# Fitting a helical minibinder to an ABM domain

How can a small protein grip a surface that offers so few large side chains to hold? This site on an ABM domain-containing protein from Alphaproteobacteria was mostly helical, with alanine, proline and other nonpolar residues interspersed with serines and glutamates. A binder had to cover the greasy parts while accommodating the polar ones.

Target sequence: MIVVIGSFRIPPSMVEVVRPVMGEMITASRREEGCIEYAYALDVIDEGLVRVCEKWRDRAALEAHFRTAHIAEWRAQVSALAVSERDLVAHETDEGFYL

Starting binder: SNEEEKKAALQRMLRIILRLVPLIIKHLEKMKAAGEADEELLEEILAIAKELREKVEELIAKGDDVSEAEVEKAKSALQELMRLTDEMVKASQ

Predicted complex (target, then binder):
């Protein structure tokens, strides 16, 4: 299983402008065959910080995600918006255990 | 070809800007209705957004004749519009 953890920053005043764009990316990614989880979350303390959490069946599923039309669209949108401080890391994991 | 890919990427960027600018306009109009910022400054920023929308529509209509420089200028104008909006919101808090 692949887990992606990270964050990126947008200006706090633009969060509502970007919300529908983020929603489309999330919705499209959740439809991918190998996608187990795909979520963005606003940090409750840091208003401009968007937390990213993704789970993929395996590395091949994540690699297929990078070749989708919606990832290409999202990358161009990120460039247009001047999103900053992007820090996403993929981790190869087992399935874990309940806490 | 490489040239065809570059032209497609320019048109993709213009479509993205044309999609984002109306979202900014809608946000500014909501702020205006709510009285959340200096009215004169908000109207100036709104006018800039509307002019950018018209310019991007013109650039899209040029098809393959649009240049990289024109697209980069439109992209920079979007980012400046976002910066101006953010500054106005901060000044109103």

The 93-residue binder met the target through helices 1 and 3. Each trial mutated the current lead, the best design up to that point. All structures and binding outcomes here were computed, not measured.

## Trial 1: positions 78 and 86

The binder changed L to S at position 78 and D to P at position 86. L78 had touched target A80, and D86 had hydrogen-bonded to target S13. Against the current lead, the variant lost on predicted affinity.

S78 bonded to the backbone of target A80, while P86 met target P11 but gave up the serine bond. Proline may also have strained the helix.

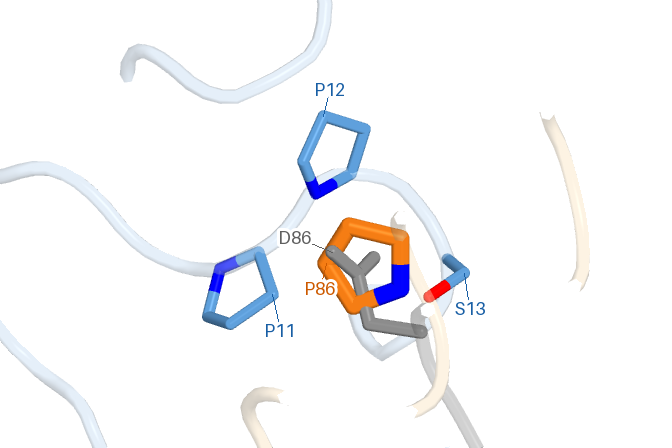
D to P at position 86 near target P11, P12 and S13, with the old side chain gray, the new one orange and target residues blue. Each close-up shows one of several predicted models, with close polar atoms joined by dashes; the description keeps to bonds found in a majority of the models.

## Trial 2: positions 13 and 16

Next came M to F at position 13 and I to Q at position 16. M13 had rested on target A76 and A80, and I16 on target E73, A76 and Q77. The predicted binding call was a large loss.

F13 additionally reached target S79 and Q16 bonded to target Q77, but backbone hydrogen bonds from binder H27 and Q79 disappeared. The rigid ring may have fitted poorly.

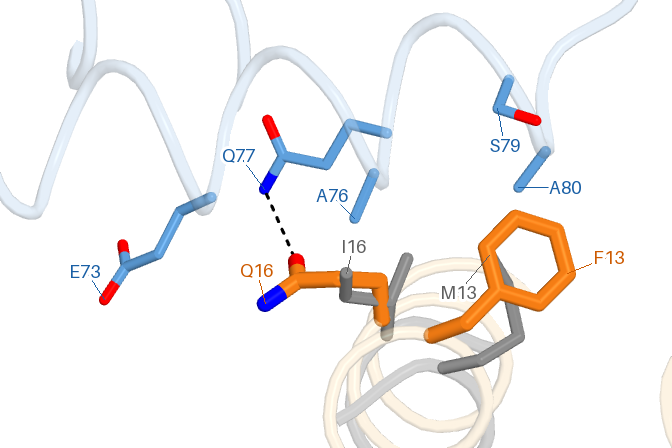
M to F at position 13 and I to Q at position 16, beside target A76, Q77 and A80.

## Trial 3: positions 13 and 23

This variant combined M to Y at position 13, over the target's alanines, with L to M at position 23, which had touched target P20. With these in the binder, predicted affinity fell sharply.

M23 added target V17, but Y13 only grazed target A76 and S79. Again, an aromatic ring seemed ill suited there.

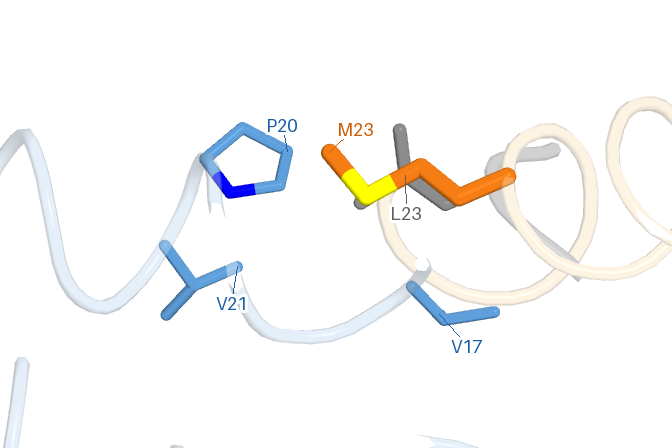
L to M at position 23 near target V17, P20 and V21.

## Trial 4: positions 82 and 86

The mutations were M to I at position 82 and D to E at position 86. M82 had lain against target M14 and L81, while D86 bonded to target S13. In modelled binding, the advantage went to the variant, which became the current lead.

I82 kept its partners and added target P11. E86 also touched P11 and bonded to both the side chain and backbone of target S13, while binder I24 gained target M14. Glutamate's longer reach and isoleucine's compact shape could each have helped.

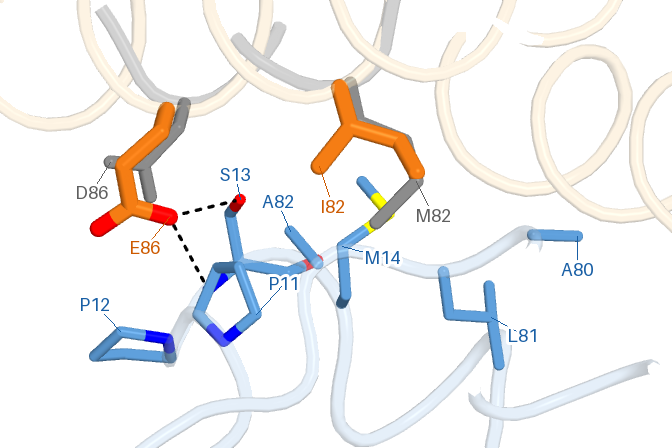
M to I at position 82 and D to E at position 86, near target P11, S13, M14 and L81.

## Trial 5: positions 22 and 41

The binder changed P to E at position 22 and L to T at position 41, neither of which had consistently touched the target. The variant won on predicted affinity, and both mutations were carried forward.

The new residues also stayed off the target, but binder Q79 regained contact with target A82 and its bond to the backbone of target A80. Removing a proline from helix 1 may have steadied the fold, though the threonine's role was not tested separately.

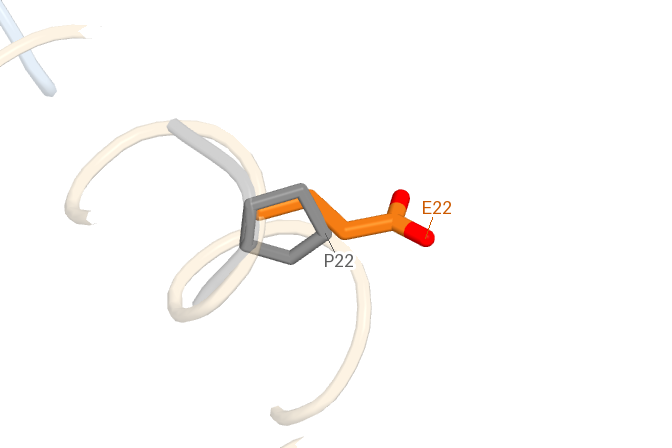
P to E at position 22, with no target residue near enough to draw.

## Trial 6: positions 54 and 85

E to A at position 54, off the interface, accompanied T to I at position 85, which had touched target M14. The computed binding call was essentially no change, so the lead stayed.

I85 met the same methionine, suggesting that extra greasiness offered little here.

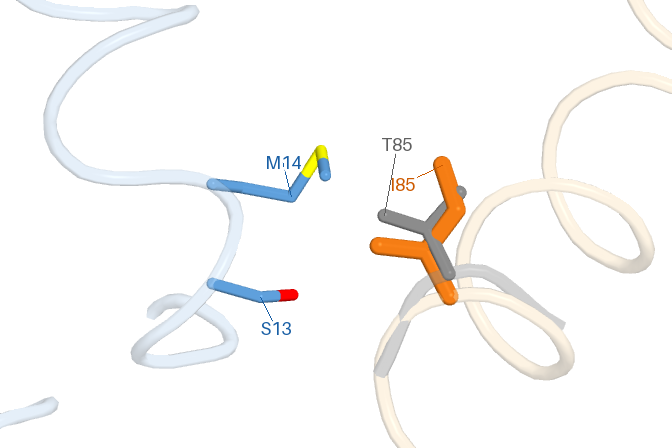
T to I at position 85 beside target S13 and M14.

## Trial 7: positions 5 and 16

This trial paired E to A at position 5, off the interface, with I to T at position 16, which had touched target E73, A76 and Q77. Predicted affinity roughly held, and the lead was kept.

T16 retained target A76 and Q77, perhaps because it branches like isoleucine. Binder R12 gained target A72 and A76, while binder R15 lost a salt bridge to target E73.

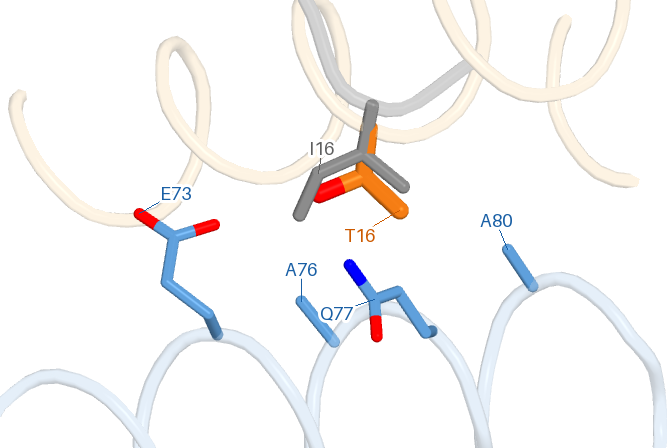
I to T at position 16 near target E73, A76 and Q77.

## Trial 8: positions 23 and 75

L to M at position 23, over target P20, came with K to M at position 75. K75 had bonded to target S79 and touched target A80. The predicted advantage went to the current lead.

M23 spread onto target V17 and V21, but M75 could not replace lysine's hydrogen bond. That loss, along with bonds lost by binder R15 and Q79, plausibly explained the result.

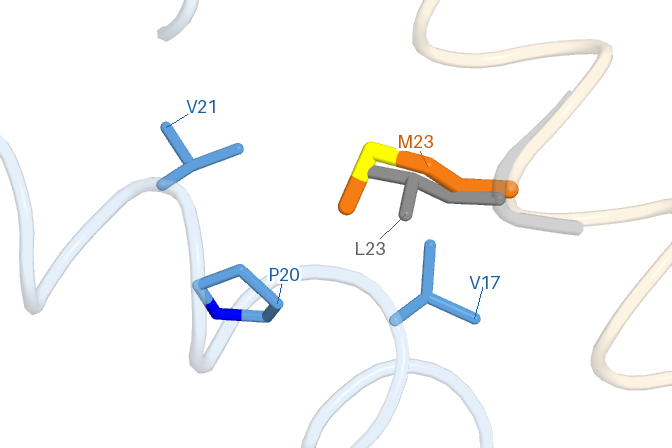
L to M at position 23 alongside target V17, P20 and V21.

## Trial 9: positions 16 and 86

The mutations were I to D at position 16, against target E73, A76 and Q77, and E to F at position 86, against target P11 and S13. The variant lost heavily on predicted affinity.

No reliable bound arrangement emerged, so new contacts could not be assigned. Aspartate might have repelled target E73, and phenylalanine could not have kept the serine bonds.

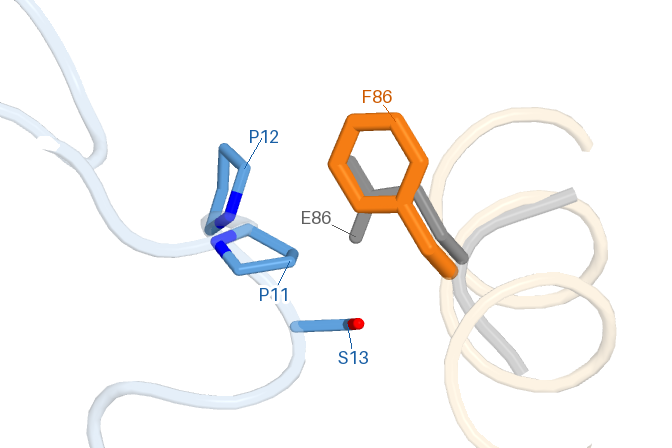
E to F at position 86 near target P11, P12 and S13, with the variant overlaid on the earlier design's pose.

## Trial 10: positions 12 and 78

R to N at position 12 joined L to M at position 78. R12 had brushed target E73, and L78 had rested on target A80. The predicted call was no real change, leaving the lead in place.

N12 skimmed target E73 and A76, and M78 only brushed A80. Close packing at these positions seemed dispensable.

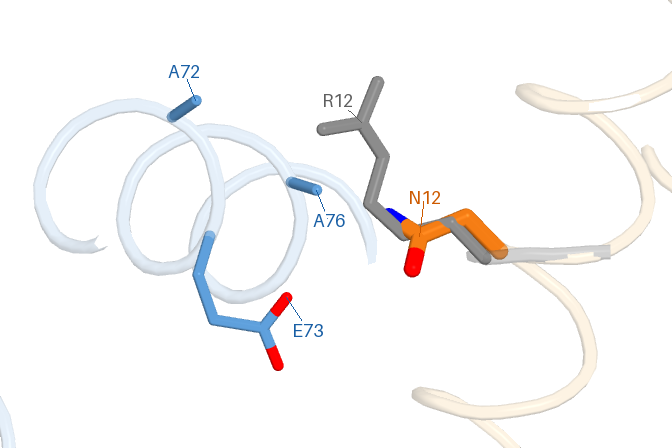
R to N at position 12 near target A72, E73 and A76.

## Trial 11: positions 20 and 79

The binder changed L to M at position 20 and Q to E at position 79. L20 had touched target L81, while Q79 had bonded to the backbone of target S79 and A80 and touched A82. Predicted affinity dropped steeply.

M20 still reached target L81, but E79 lost steady contact. Glutamine's amide can donate hydrogen bonds to backbone carbonyls and a charged glutamate cannot, making this the likelier cause.

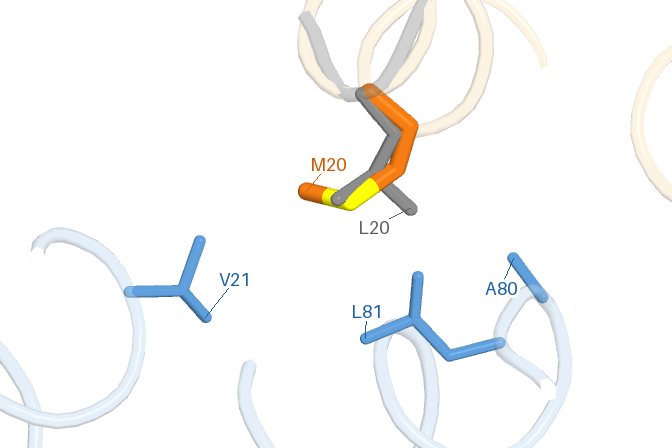
L to M at position 20 near target V21, A80 and L81.

## Trial 12: positions 13 and 16

M to L at position 13, on target A76, was paired with I to V at position 16, on target E73, A76 and Q77. Modelled binding was about a tie, and the lead stayed.

L13 kept target A76, and V16 kept target A76 and Q77. Modest aliphatic side chains apparently sufficed.

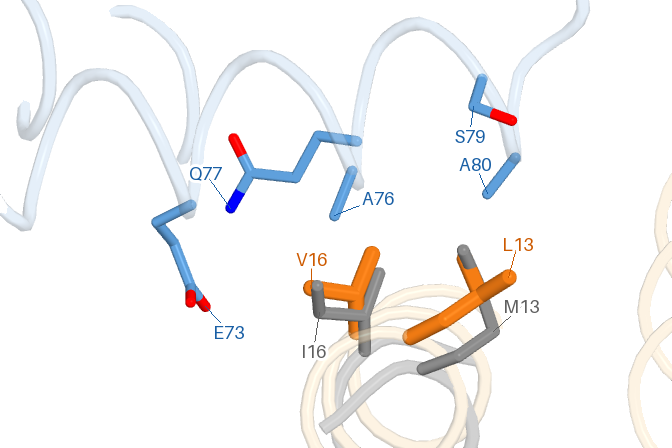
M to L at position 13 and I to V at position 16, beside target A76 and Q77.

## Trial 13: positions 16 and 86

Here the mutations were I to Y at position 16, facing target E73, A76 and Q77, and E to V at position 86, which had bonded to target S13. The variant lost to the lead on predicted affinity.

Y16 kept those partners, but binder M13, R15 and L78 lost contacts, possibly through crowding. V86 touched target P11 without the serine bonds, another plausible cost.

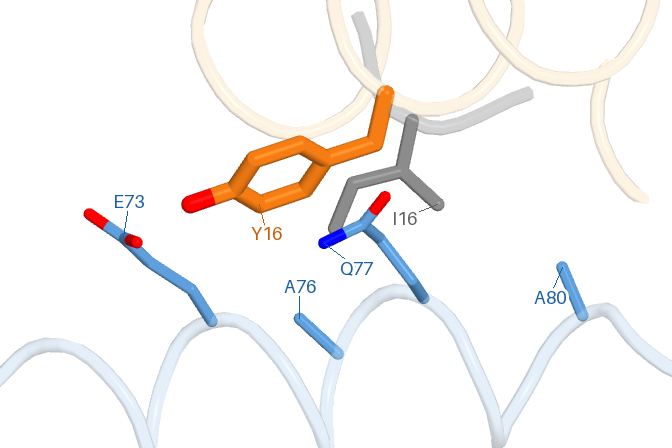
I to Y at position 16 near target E73, A76 and Q77.

## Trial 14: positions 78 and 82

L to I at position 78, on target A80, came with I to W at position 82, on target M14 and L81. The computed binding call was a large loss.

I78 only grazed its partner. W82 added target V17 and V18, but binder I24 lost target M14 and V17. The bulky ring probably displaced its neighbor.

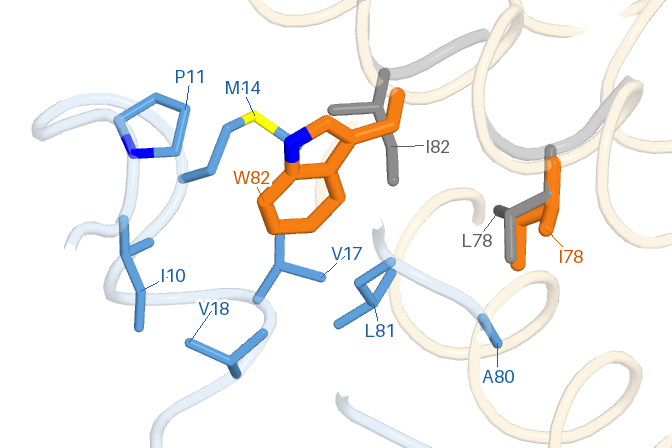
L to I at position 78 and I to W at position 82, near target M14, V17, V18, A80 and L81.

## Trial 15: positions 13 and 23

The binder changed M to E at position 13, on target A76, and L to Y at position 23, on target P20. Predicted affinity fell a long way.

Y23 added target V21 and binder R19 gained a salt bridge to target E73, but E13 made no lasting contact. A charge was likely a poor match for alanine's methyl group.

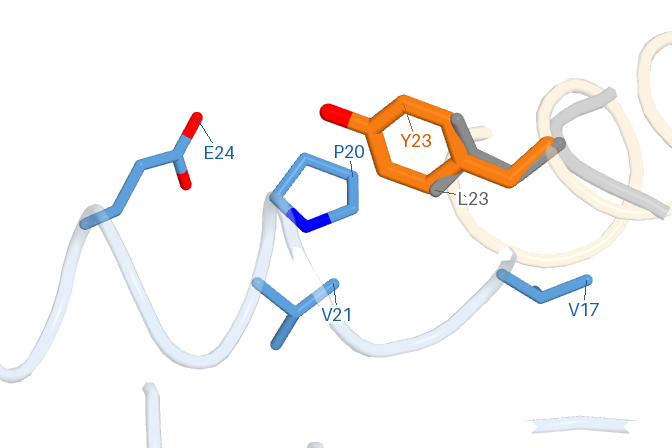
L to Y at position 23 near target V17, P20, V21 and E24.

## Trial 16: positions 13 and 24

M to G at position 13 accompanied I to A at position 24. M13 had covered target A76, and I24 target M14 and V17. The predicted advantage lay heavily with the current lead.

G13 lost contact and A24 only brushed target V17. Both truncations probably left nonpolar surface uncovered, and glycine may have loosened the helix.

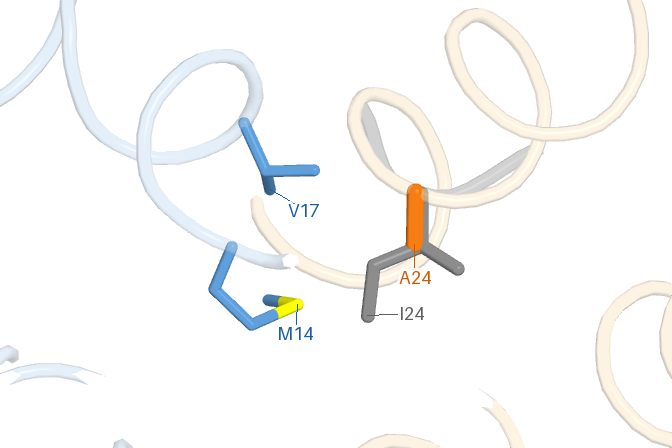
I to A at position 24 beside target M14 and V17.

## Trial 17: positions 15 and 23

R to N at position 15, salt-bridged to target E73, joined L to M at position 23, on target P20. The variant roughly tied on predicted affinity and was not adopted.

N15 lost the bridge, while M23 added target V17 and V21. Either both effects were small or they cancelled, suggesting that M23 was not the main problem in trials 3 and 8.

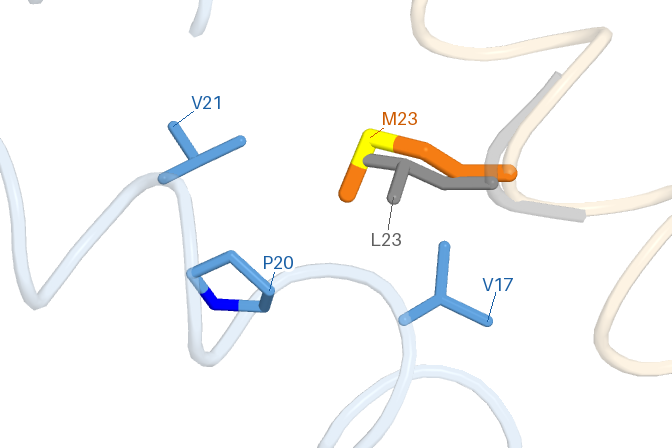
L to M at position 23 against target V17, P20 and V21.

## Trial 18: positions 19 and 23

The mutations were R to N at position 19, salt-bridged to target E24, and L to Q at position 23, on target P20. The predicted binding call was a loss.

N19 merely skimmed target V21, and Q23 shifted to target V17. Losing the charge pair, the proline contact or both could have been responsible.

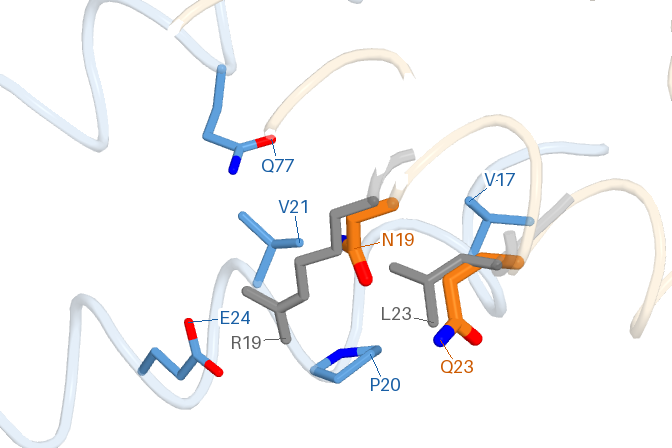
R to N at position 19 and L to Q at position 23, near target V17, P20, V21 and E24.

## What this target wants

The best design came from trial 5 and had a confidently modelled interface and better predicted binding than the start. It carried P to E at position 22, L to T at position 41, M to I at position 82 and D to E at position 86.

Final binder: SNEEEKKAALQRMLRIILRLVELIIKHLEKMKAAGEADEETLEEILAIAKELREKVEELIAKGDDVSEAEVEKAKSALQELIRLTEEMVKASQ

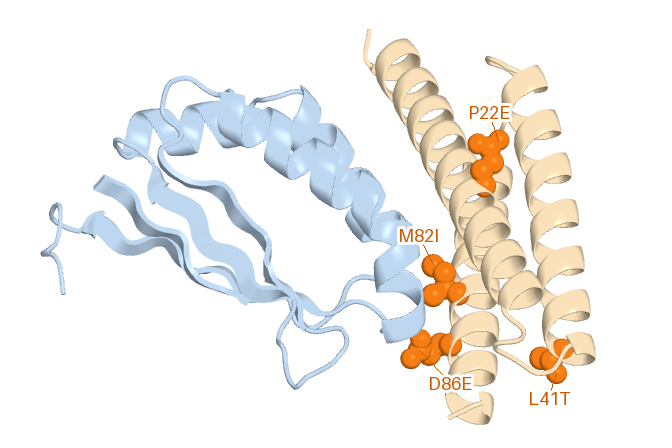
The final complex, with the target pale blue, the binder pale orange and side chains that differ from the start as orange spheres.

Because mutations came in pairs, individual roles remained inferences. The predictions favored medium-sized aliphatic side chains at the binder's center: M or L at 13 over target A76, a branched I, V or T at 16, and L20, I24 and I82 against target M14, V17 and L81. L or M suited position 23, over target P20.

Around that center, they favored binder E86 bonding to target S13, Q79 to the backbone of target S79 and A80, K75 to target S79, and R19 pairing with target E24. Binder positions 12, 15 and 85 seemed more forgiving.

Predicted binding suffered in variants with aromatics at 13, 16 or 82, acids at 13, 16 or 79, truncations at 13 and 24, or nonpolar residues at 75 or 86. Overall, the predictions favored close-fitting aliphatic packing, edged by hydrogen bonds and carried on helices free of internal prolines.